# Tuning a minibinder against a Paenarthrobacter head-tail adaptor protein

The target, a Paenarthrobacter head-tail adaptor protein or one domain of it: MGDLDDFYVHTLTVQTLTGTGAMGAVFAAPVTVPGWLEDKRRIVRDKNGQEVVSSSMFACDNAHLPKFTPDTKVTIDGRTAFVIGVANYTSGALDLPDHLEIDLT

The starting binder, 94 residues long: SNFFSLDEDNTLFLIMFLIAWLIKVMEKKVDSKKLRRLMRKLKKVVRSGSKNREDSLKEIVDELDDFANDNKKVFKKDDEEIFEVIDYLKKYFQ

Computed backbone of the complex, before any changes:
């Protein structure tokens, strides 16, 4: 239970990238994750350190970290997006609530 | 500042998170019906999806600013983060 649960009023469907086969990316079965979806265009860095445009950010409980590998597929109200990067906020110094911020295409 | 950057990377989520944090920190020092009402107002704003969401958040920040100033003796120098967070939030809504 996180202190931010009252803010997680949206959901998305995530299909975690588990590998690459001969026919391309391999995704896990879809699961839903509660969180906060915010449509805000930002310049972010991808897994290769390159700057890319993110159209959305999703915040959620940090227990979901294993689901959000780079290039993981996400479905938002029928729109397909992909994970660009994940920030895991686990601050001990200020006792801030733990959470993830996931940047999406 | 290292904790509260004024960069354009500020999200609405961060703003709502900081407001909730402020209310919780202040509640630890001062038991007040006003703080409980402000938390309920914040949760209503989160659920609303309204165009006026930022206006409602600004009102909450202004009331928290008033509350902090009305209780300055309780919020000593050890609570300087409260005033830094309030100043950051007020600049966000300028």
């Amino acid at each position: 239970m996180g202190d931010l649960d009252d803010f997680y009023v949206h959901t998305l469907t995530v299909q975690t990238l588990t590998g690459t086969g001969a026919m391309g990316a391999v995704f896990a079965a879809p699961v839903t994750v509660p969180g906060w979806l915010e449509d805000k265009r930002r310049i972010v860095r991808d897994k290769n350190g390159q700057e890319v445009v993110s159209s959305s950010m999703f915040a959620c409980d940090n227990a979901h970290l294993p689901k959000f590998t780079p290039d993981t597929k996400v479905t938002i109200d029928g729109r397909t997006a992909f994970v660009i990067g994940v920030a895991n906020y686990t601050s001990g110094a200020l006792d801030l609530p733990d959470h993830l911020e996931i940047d999406l295409t | 500042s290292n904790f509260f950057s004024l960069d354009e990377d500020n999200t609405l989520f961060l703003i709502m998170f900081l407001i909730a944090w402020l209310i919780k920190v202040m509640e630890k020092k001062v038991d007040s019906k006003k703080l409980r009402r402000l938390m309920r107002k914040l949760k209503k704003v989160v659920r609303s999806g309204s165009k006026n969401r930022e206006d409602s958040l600004k009102e909450i920040v202004d009331e928290l600013d008033d509350f902090a100033n009305d209780n300055k003796k309780v919020f000593k120098k050890d609570d300087e983060e409260i005033f830094e967070v309030i100043d950051y939030l007020k600049k966000y809504f300028q």

The target site combined a hydrophobic patch (Leu4, Phe7, Tyr8, Trp36, Met57, Leu94, Leu96) with charged residues (Asp3, Asp6, Glu38, Lys40). The binder approached it with helices 1 and 2 and the loop before helix 1.

All structures and binding outcomes here are model predictions rather than measurements. Each variant was made from, and compared with, the best binder so far, called the template.

## 1. Positions 13 and 24

Glutamine in place of Phe13, with isoleucine in place of Lys24, came out behind in the prediction. Phe13 had nestled among target residues including Phe7, Tyr8 and Trp36, while Lys24 formed a salt bridge with target Asp3. No reliable complex emerged, and losing either the ring or the charge could have been responsible.

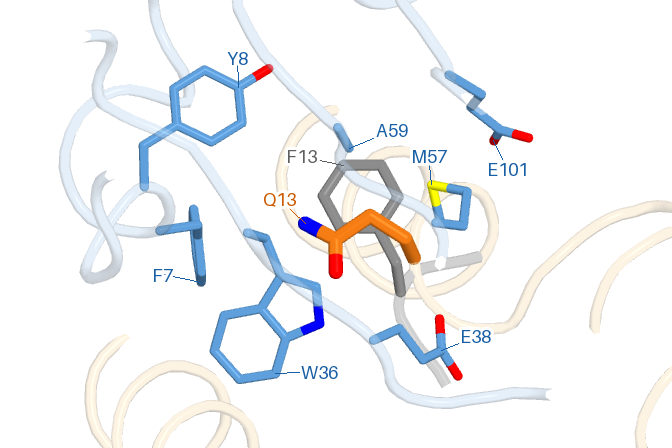
Glutamine (new, orange) in place of Phe13 (old, gray), near target Phe7, Tyr8 and Trp36 (blue). Throughout, dashed lines are the polar contacts of just the one model drawn; the text follows the consensus of the predictions, so the two can differ.

## 2. Positions 8 and 53

Tyrosine in place of Glu8 and glutamine in place of Arg53 left predicted binding about level. The loop tyrosine only grazed target Arg42 and Tyr89, and position 53, in helix 3, still just brushed target Trp36.

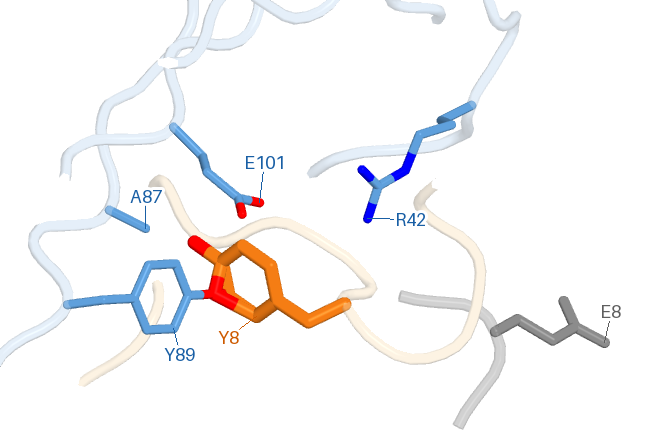
Tyrosine in place of Glu8, near target Arg42 and Tyr89, with the old binder overlaid on the new pose.

## 3. Position 42

Phenylalanine in place of Leu42 was predicted to diminish binding. The leucine, in helix 2, had rested against target Phe7. The variant could not be docked with confidence, so a poorer fit of the larger ring is only a guess.

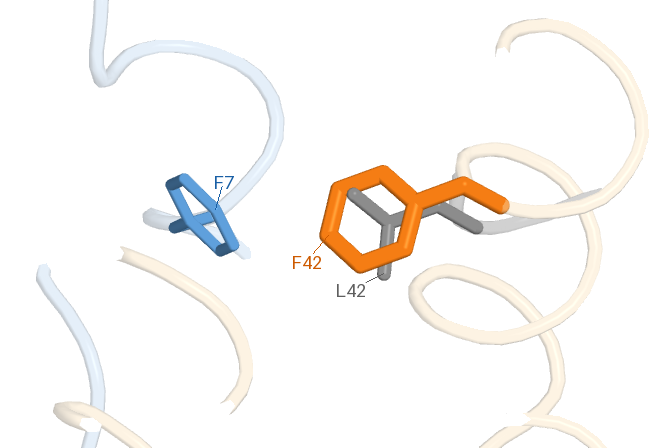
Phenylalanine in place of Leu42, beside target Phe7.

## 4. Positions 13 and 16

Tyrosines in place of both Phe13 and Met16 scored below the template. Both original side chains had lain against target Trp36, and the variant had no dependable pose. A hydroxyl may be costly to bury at either position.

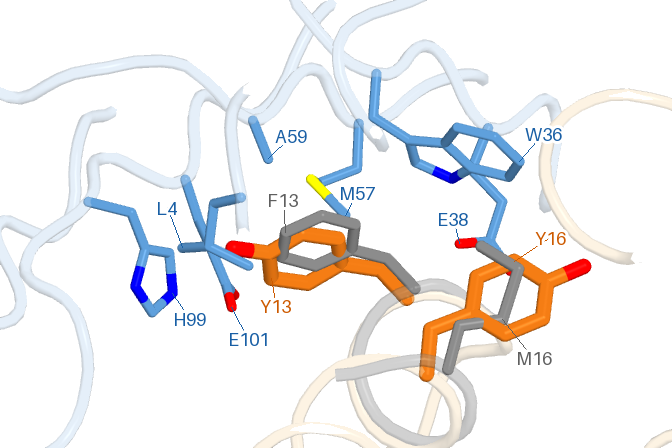
Tyrosines in place of Phe13 and Met16, near target Trp36, Glu38 and His99.

## 5. Positions 13 and 53

With leucine in place of Phe13 and alanine in place of Arg53, the prediction hardly moved. Leu13 reached fewer residues but still met target Phe7 and Trp36 and kept the backbone hydrogen bond to target Glu38, which perhaps sufficed. Ala53 made no lasting contact.

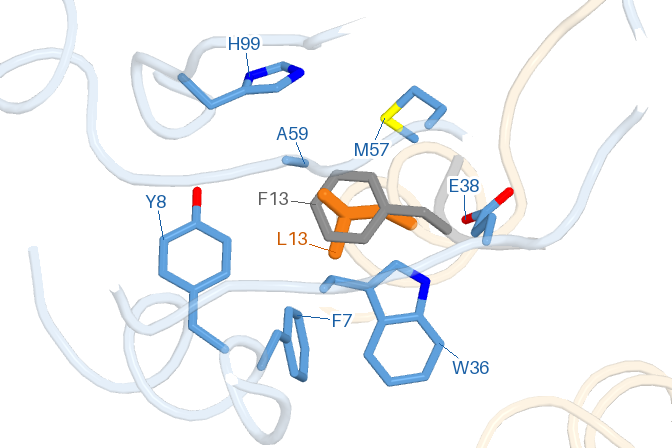
Leucine in place of Phe13, near target Phe7, Trp36 and Glu38.

## 6. Positions 3 and 53

Tyrosine in place of Phe3 plus tryptophan in place of Arg53 scored level with the template. Position 3 left target Leu94 to skim target Tyr89 and Thr90, and Trp53 found no steady partner. Both positions seemed peripheral.

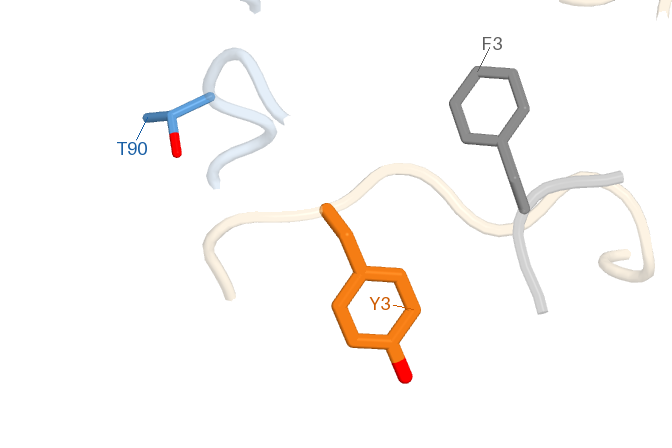
Tyrosine in place of Phe3, near target Thr90, with the old binder overlaid on the new pose.

## 7. Positions 8 and 12

Lysine in place of Glu8 and phenylalanine in place of Leu12 made binding about equally likely, by the model. Lys8 stayed clear of the target. Phe12 gained packing against target Trp36, but backbone hydrogen bonds to target Glu38 and Lys40, from positions 12 and 10, disappeared, possibly cancelling the gain.

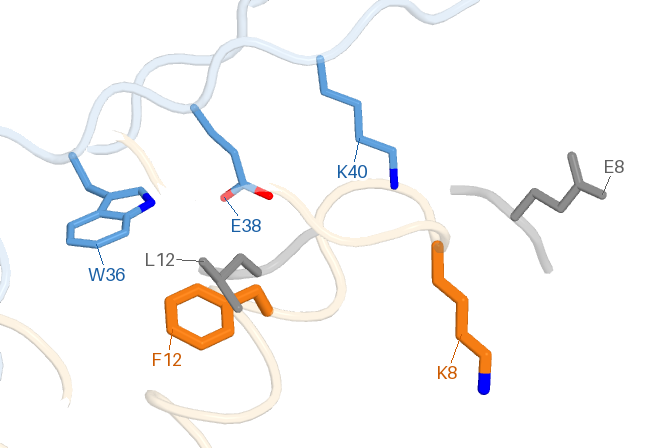
Phenylalanine in place of Leu12 and lysine in place of Glu8, with target Trp36, Glu38 and Lys40.

## 8. Positions 8 and 13

Isoleucine in place of Glu8, paired with methionine in place of Phe13, fell behind in the prediction. No trustworthy pose was found. Since Glu8 had no steady contact and had tolerated other substitutions, the loss of the well-packed Phe13 was the likelier, though unproven, cause.

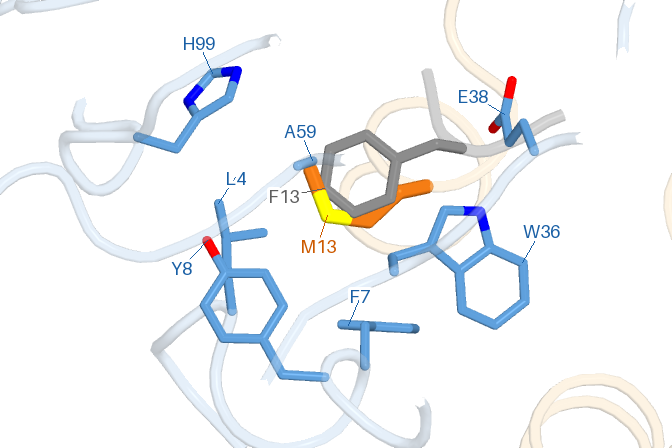
Methionine in place of Phe13, near target Phe7, Tyr8 and Trp36.

## 9. Position 17

Leucine in place of Phe17 was predicted to boost binding greatly. In helix 1, the ring had touched target Leu4, Leu96 and Pro97, whereas leucine settled against target Leu4 and Phe7. A slimmer aliphatic side chain probably let the helix seat better. This variant became the template.

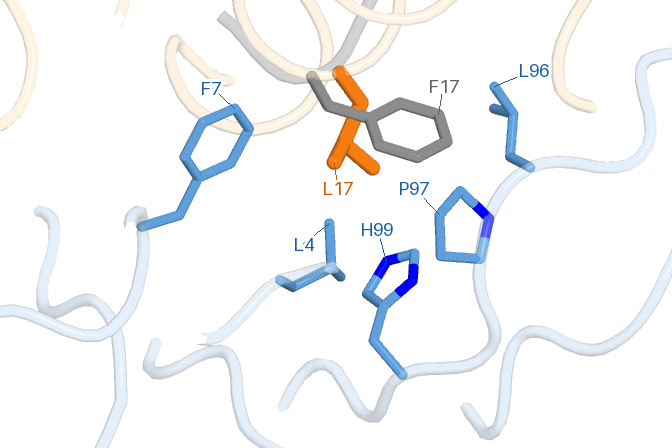
Leucine in place of Phe17, among target Leu4, Phe7, Leu96 and Pro97.

## 10. Positions 17 and 46

Tyrosine in place of Leu17 and glutamine in place of Val46 scored far below the template, without a credible pose. Both original residues had pressed on target Phe7, and Val46, in helix 2, also on target Trp36. Renewed aromatic bulk at 17 or polarity at 46 could each have spoiled that packing.

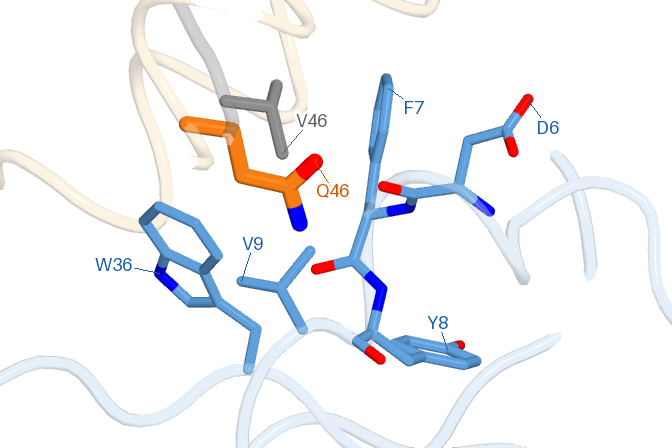
Glutamine in place of Val46, near target Phe7 and Trp36, with the variant overlaid on the template's pose.

## 11. Positions 18 and 21

Isoleucine in place of Leu18, with leucine in place of Trp21, made binding much less likely, by the model. Trp21 had covered target Leu94 and Leu96 and hydrogen-bonded to the Leu94 backbone, which a leucine side chain cannot do. Leu21 retained only target Leu96, a contact that Ile18 lost. The binder shifted, and its Val85 also left target Leu94.

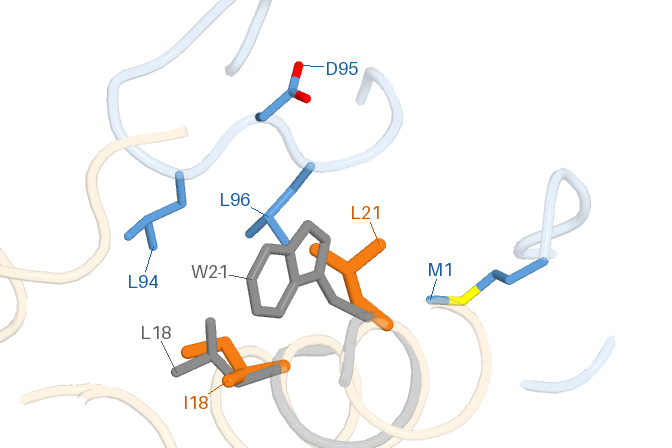
Leucine in place of Trp21 and isoleucine in place of Leu18, near target Leu94 and Leu96.

## 12. Position 85

Alanine in place of Val85 came out behind in the prediction. The valine had reached from helix 4 to target Leu94, and alanine was apparently too short. Binder Leu18 also lost target Leu96, although binder Leu14 gained target Glu101.

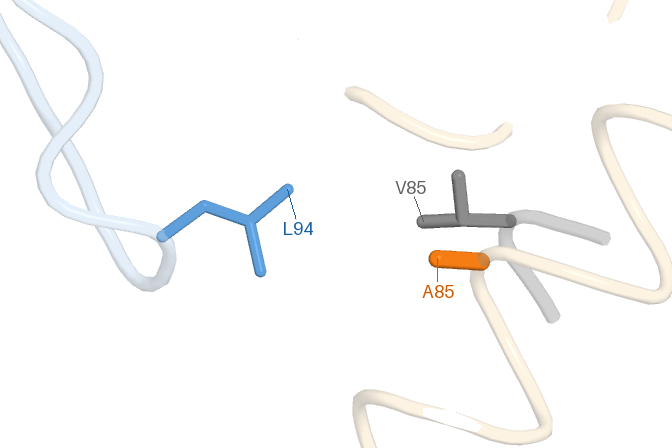
Alanine in place of Val85, near target Leu94.

## 13. Position 46

Alanine in place of Val46 diminished predicted binding. It kept target Phe7 but no longer reached target Trp36, and binder Phe13 lost touch with target Phe7. Valine seemed to fill the space between the two target rings better.

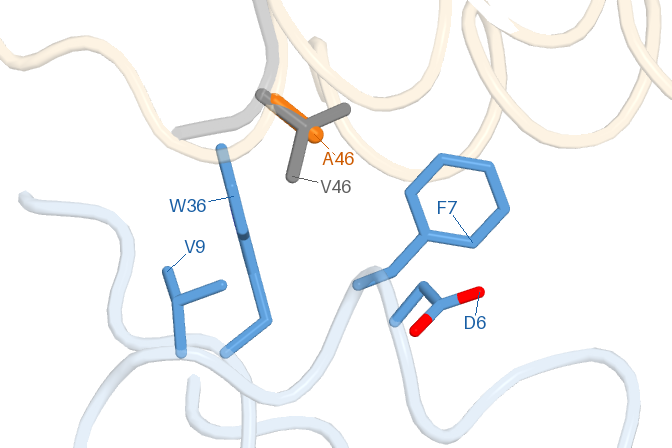
Alanine in place of Val46, near target Phe7 and Trp36.

## 14. Positions 10 and 60

Proline in place of Asn10 and leucine in place of Ile60 together scored above the template and replaced it. Position 10 traded a backbone hydrogen bond to target Lys40 for a glancing contact, while binder Thr11 began packing on that lysine. Position 60, in helix 3, stayed off the target. The contacts explained little, though proline may have stiffened the loop.

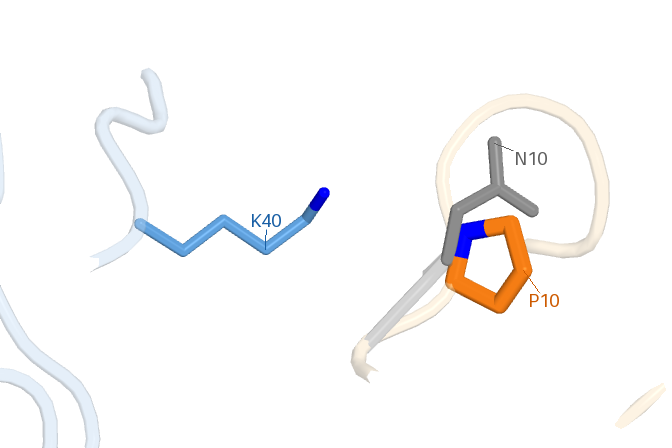
Proline in place of Asn10, beside target Lys40.

## 15. Positions 17 and 20

Methionine in place of Leu17 and glutamine in place of Ala20 came out ahead in the prediction, and both were carried forward. Flexible Met17 kept target Leu4 and Phe7 and added His99. Where alanine had scarcely reached target Phe7, Gln20 lay against it and hydrogen-bonded to the backbone of target Asp3. Either could have supplied the gain, which came despite binder Thr11 leaving target Lys40.

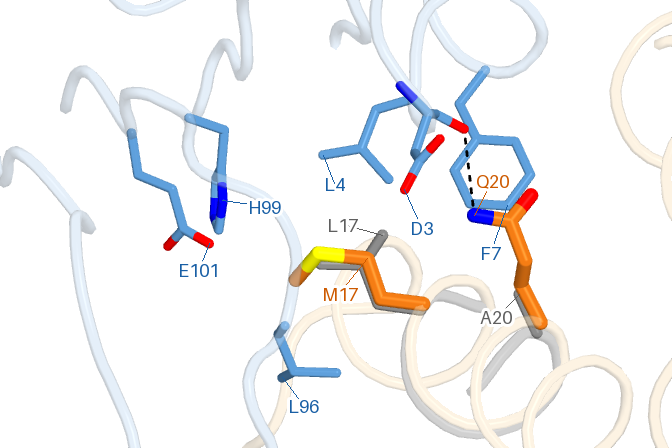
Methionine in place of Leu17 and glutamine in place of Ala20, near target Asp3, Leu4, Phe7 and His99.

## 16. Positions 24 and 42

With proline in place of Lys24 and phenylalanine in place of Leu42, binding was less likely, by the model. Proline removed the salt bridge to target Asp3 and may have strained helix 1. Phe42 still met target Phe7, but binder Val46 lost target Trp36. Having scored lower alone, Phe42 may have shared the blame.

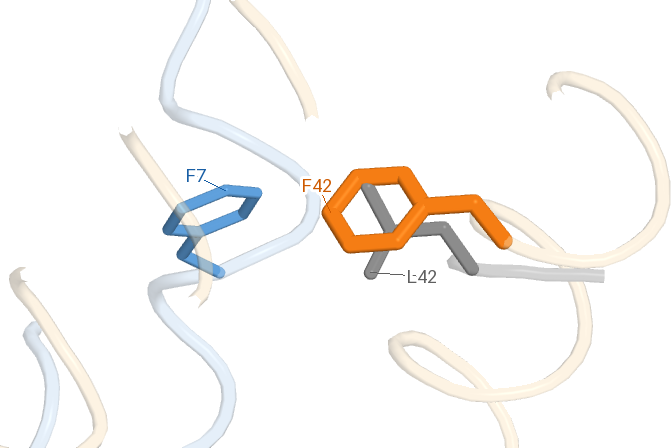
Phenylalanine in place of Leu42, next to target Phe7.

## 17. Positions 10 and 16

Alanine in place of Pro10 and phenylalanine in place of Met16 left the prediction essentially unchanged, so the template stayed. Ala10 kept the backbone hydrogen bond to target Lys40 that Pro10 made in this template, suggesting that proline was not essential. Phe16, like methionine, contacted target Phe7 and Trp36. Binder Asp9 lost its salt bridge to target Lys40 without evident cost.

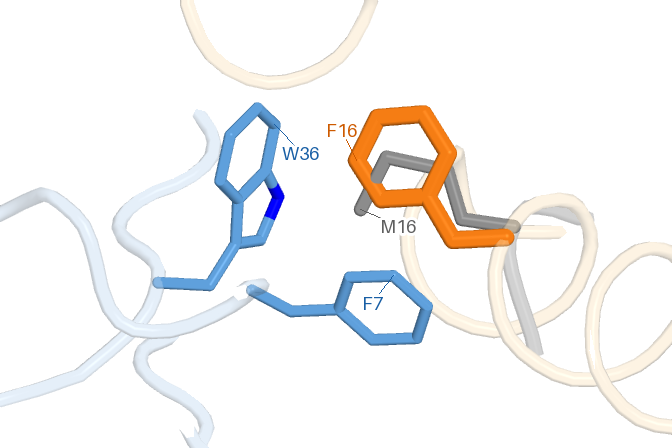
Phenylalanine in place of Met16, near target Phe7 and Trp36.

## 18. Positions 10 and 46

Tryptophan in place of Pro10 and phenylalanine in place of Val46 were predicted to diminish binding sharply. Trp10 lost the hydrogen bond to target Lys40. Phe46 kept target Phe7 and Trp36 and gained a backbone hydrogen bond to the latter, but lost target Val9. Binder Phe13 and Met16 both came off target Phe7, suggesting that the added bulk pried the interface apart.

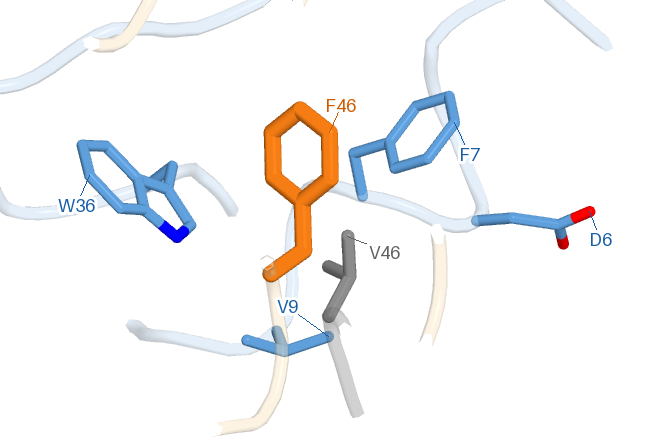
Phenylalanine in place of Val46, near target Phe7, Val9 and Trp36.

## What the target wants from a binder

The best design was variant 15, carrying Pro10, Met17, Gln20 and Leu60. It scored far above the starting binder and had a confidently predicted interface.

Its sequence: SNFFSLDEDPTLFLIMMLIQWLIKVMEKKVDSKKLRRLMRKLKKVVRSGSKNREDSLKELVDELDDFANDNKKVFKKDDEEIFEVIDYLKKYFQ

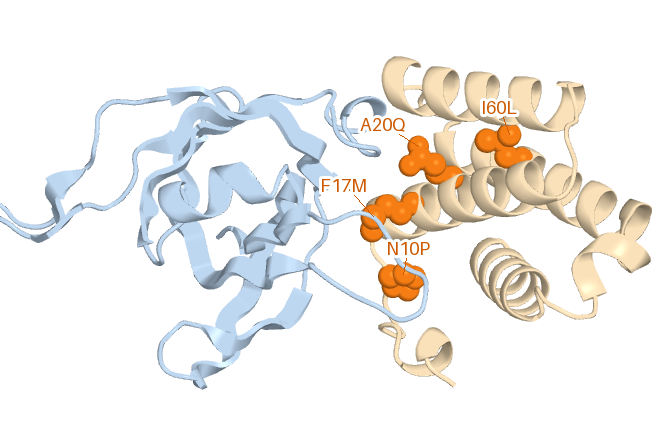
The final complex, with the target pale blue, the binder pale orange and side chains differing from the start as orange spheres.

The predictions favored closely fitted hydrophobic side chains around target Leu4, Phe7 and Trp36. On the binder, that meant phenylalanine at 13 (leucine was tolerated), methionine or phenylalanine at 16, leucine or methionine at 17, leucine at 42 and valine at 46. Target Leu94 and Leu96 were best served by binder Leu18, Trp21 and Val85.

The favored design also made polar contacts: binder Gln20 and Lys24 with target Asp3, binder Lys43 with target Asp6, and the backbone of binder residues 10, 12 and 13 with target Lys40 and Glu38. Binder positions 3, 8 and 53 appeared permissive.

The predictions argued against aromatic rings at binder positions 17 and 42 and against shrinking Val46 or Val85. On evidence from paired mutations only, they also discouraged polar residues at 13, polar or bulky ones at 46, and giving up Trp21 or Lys24.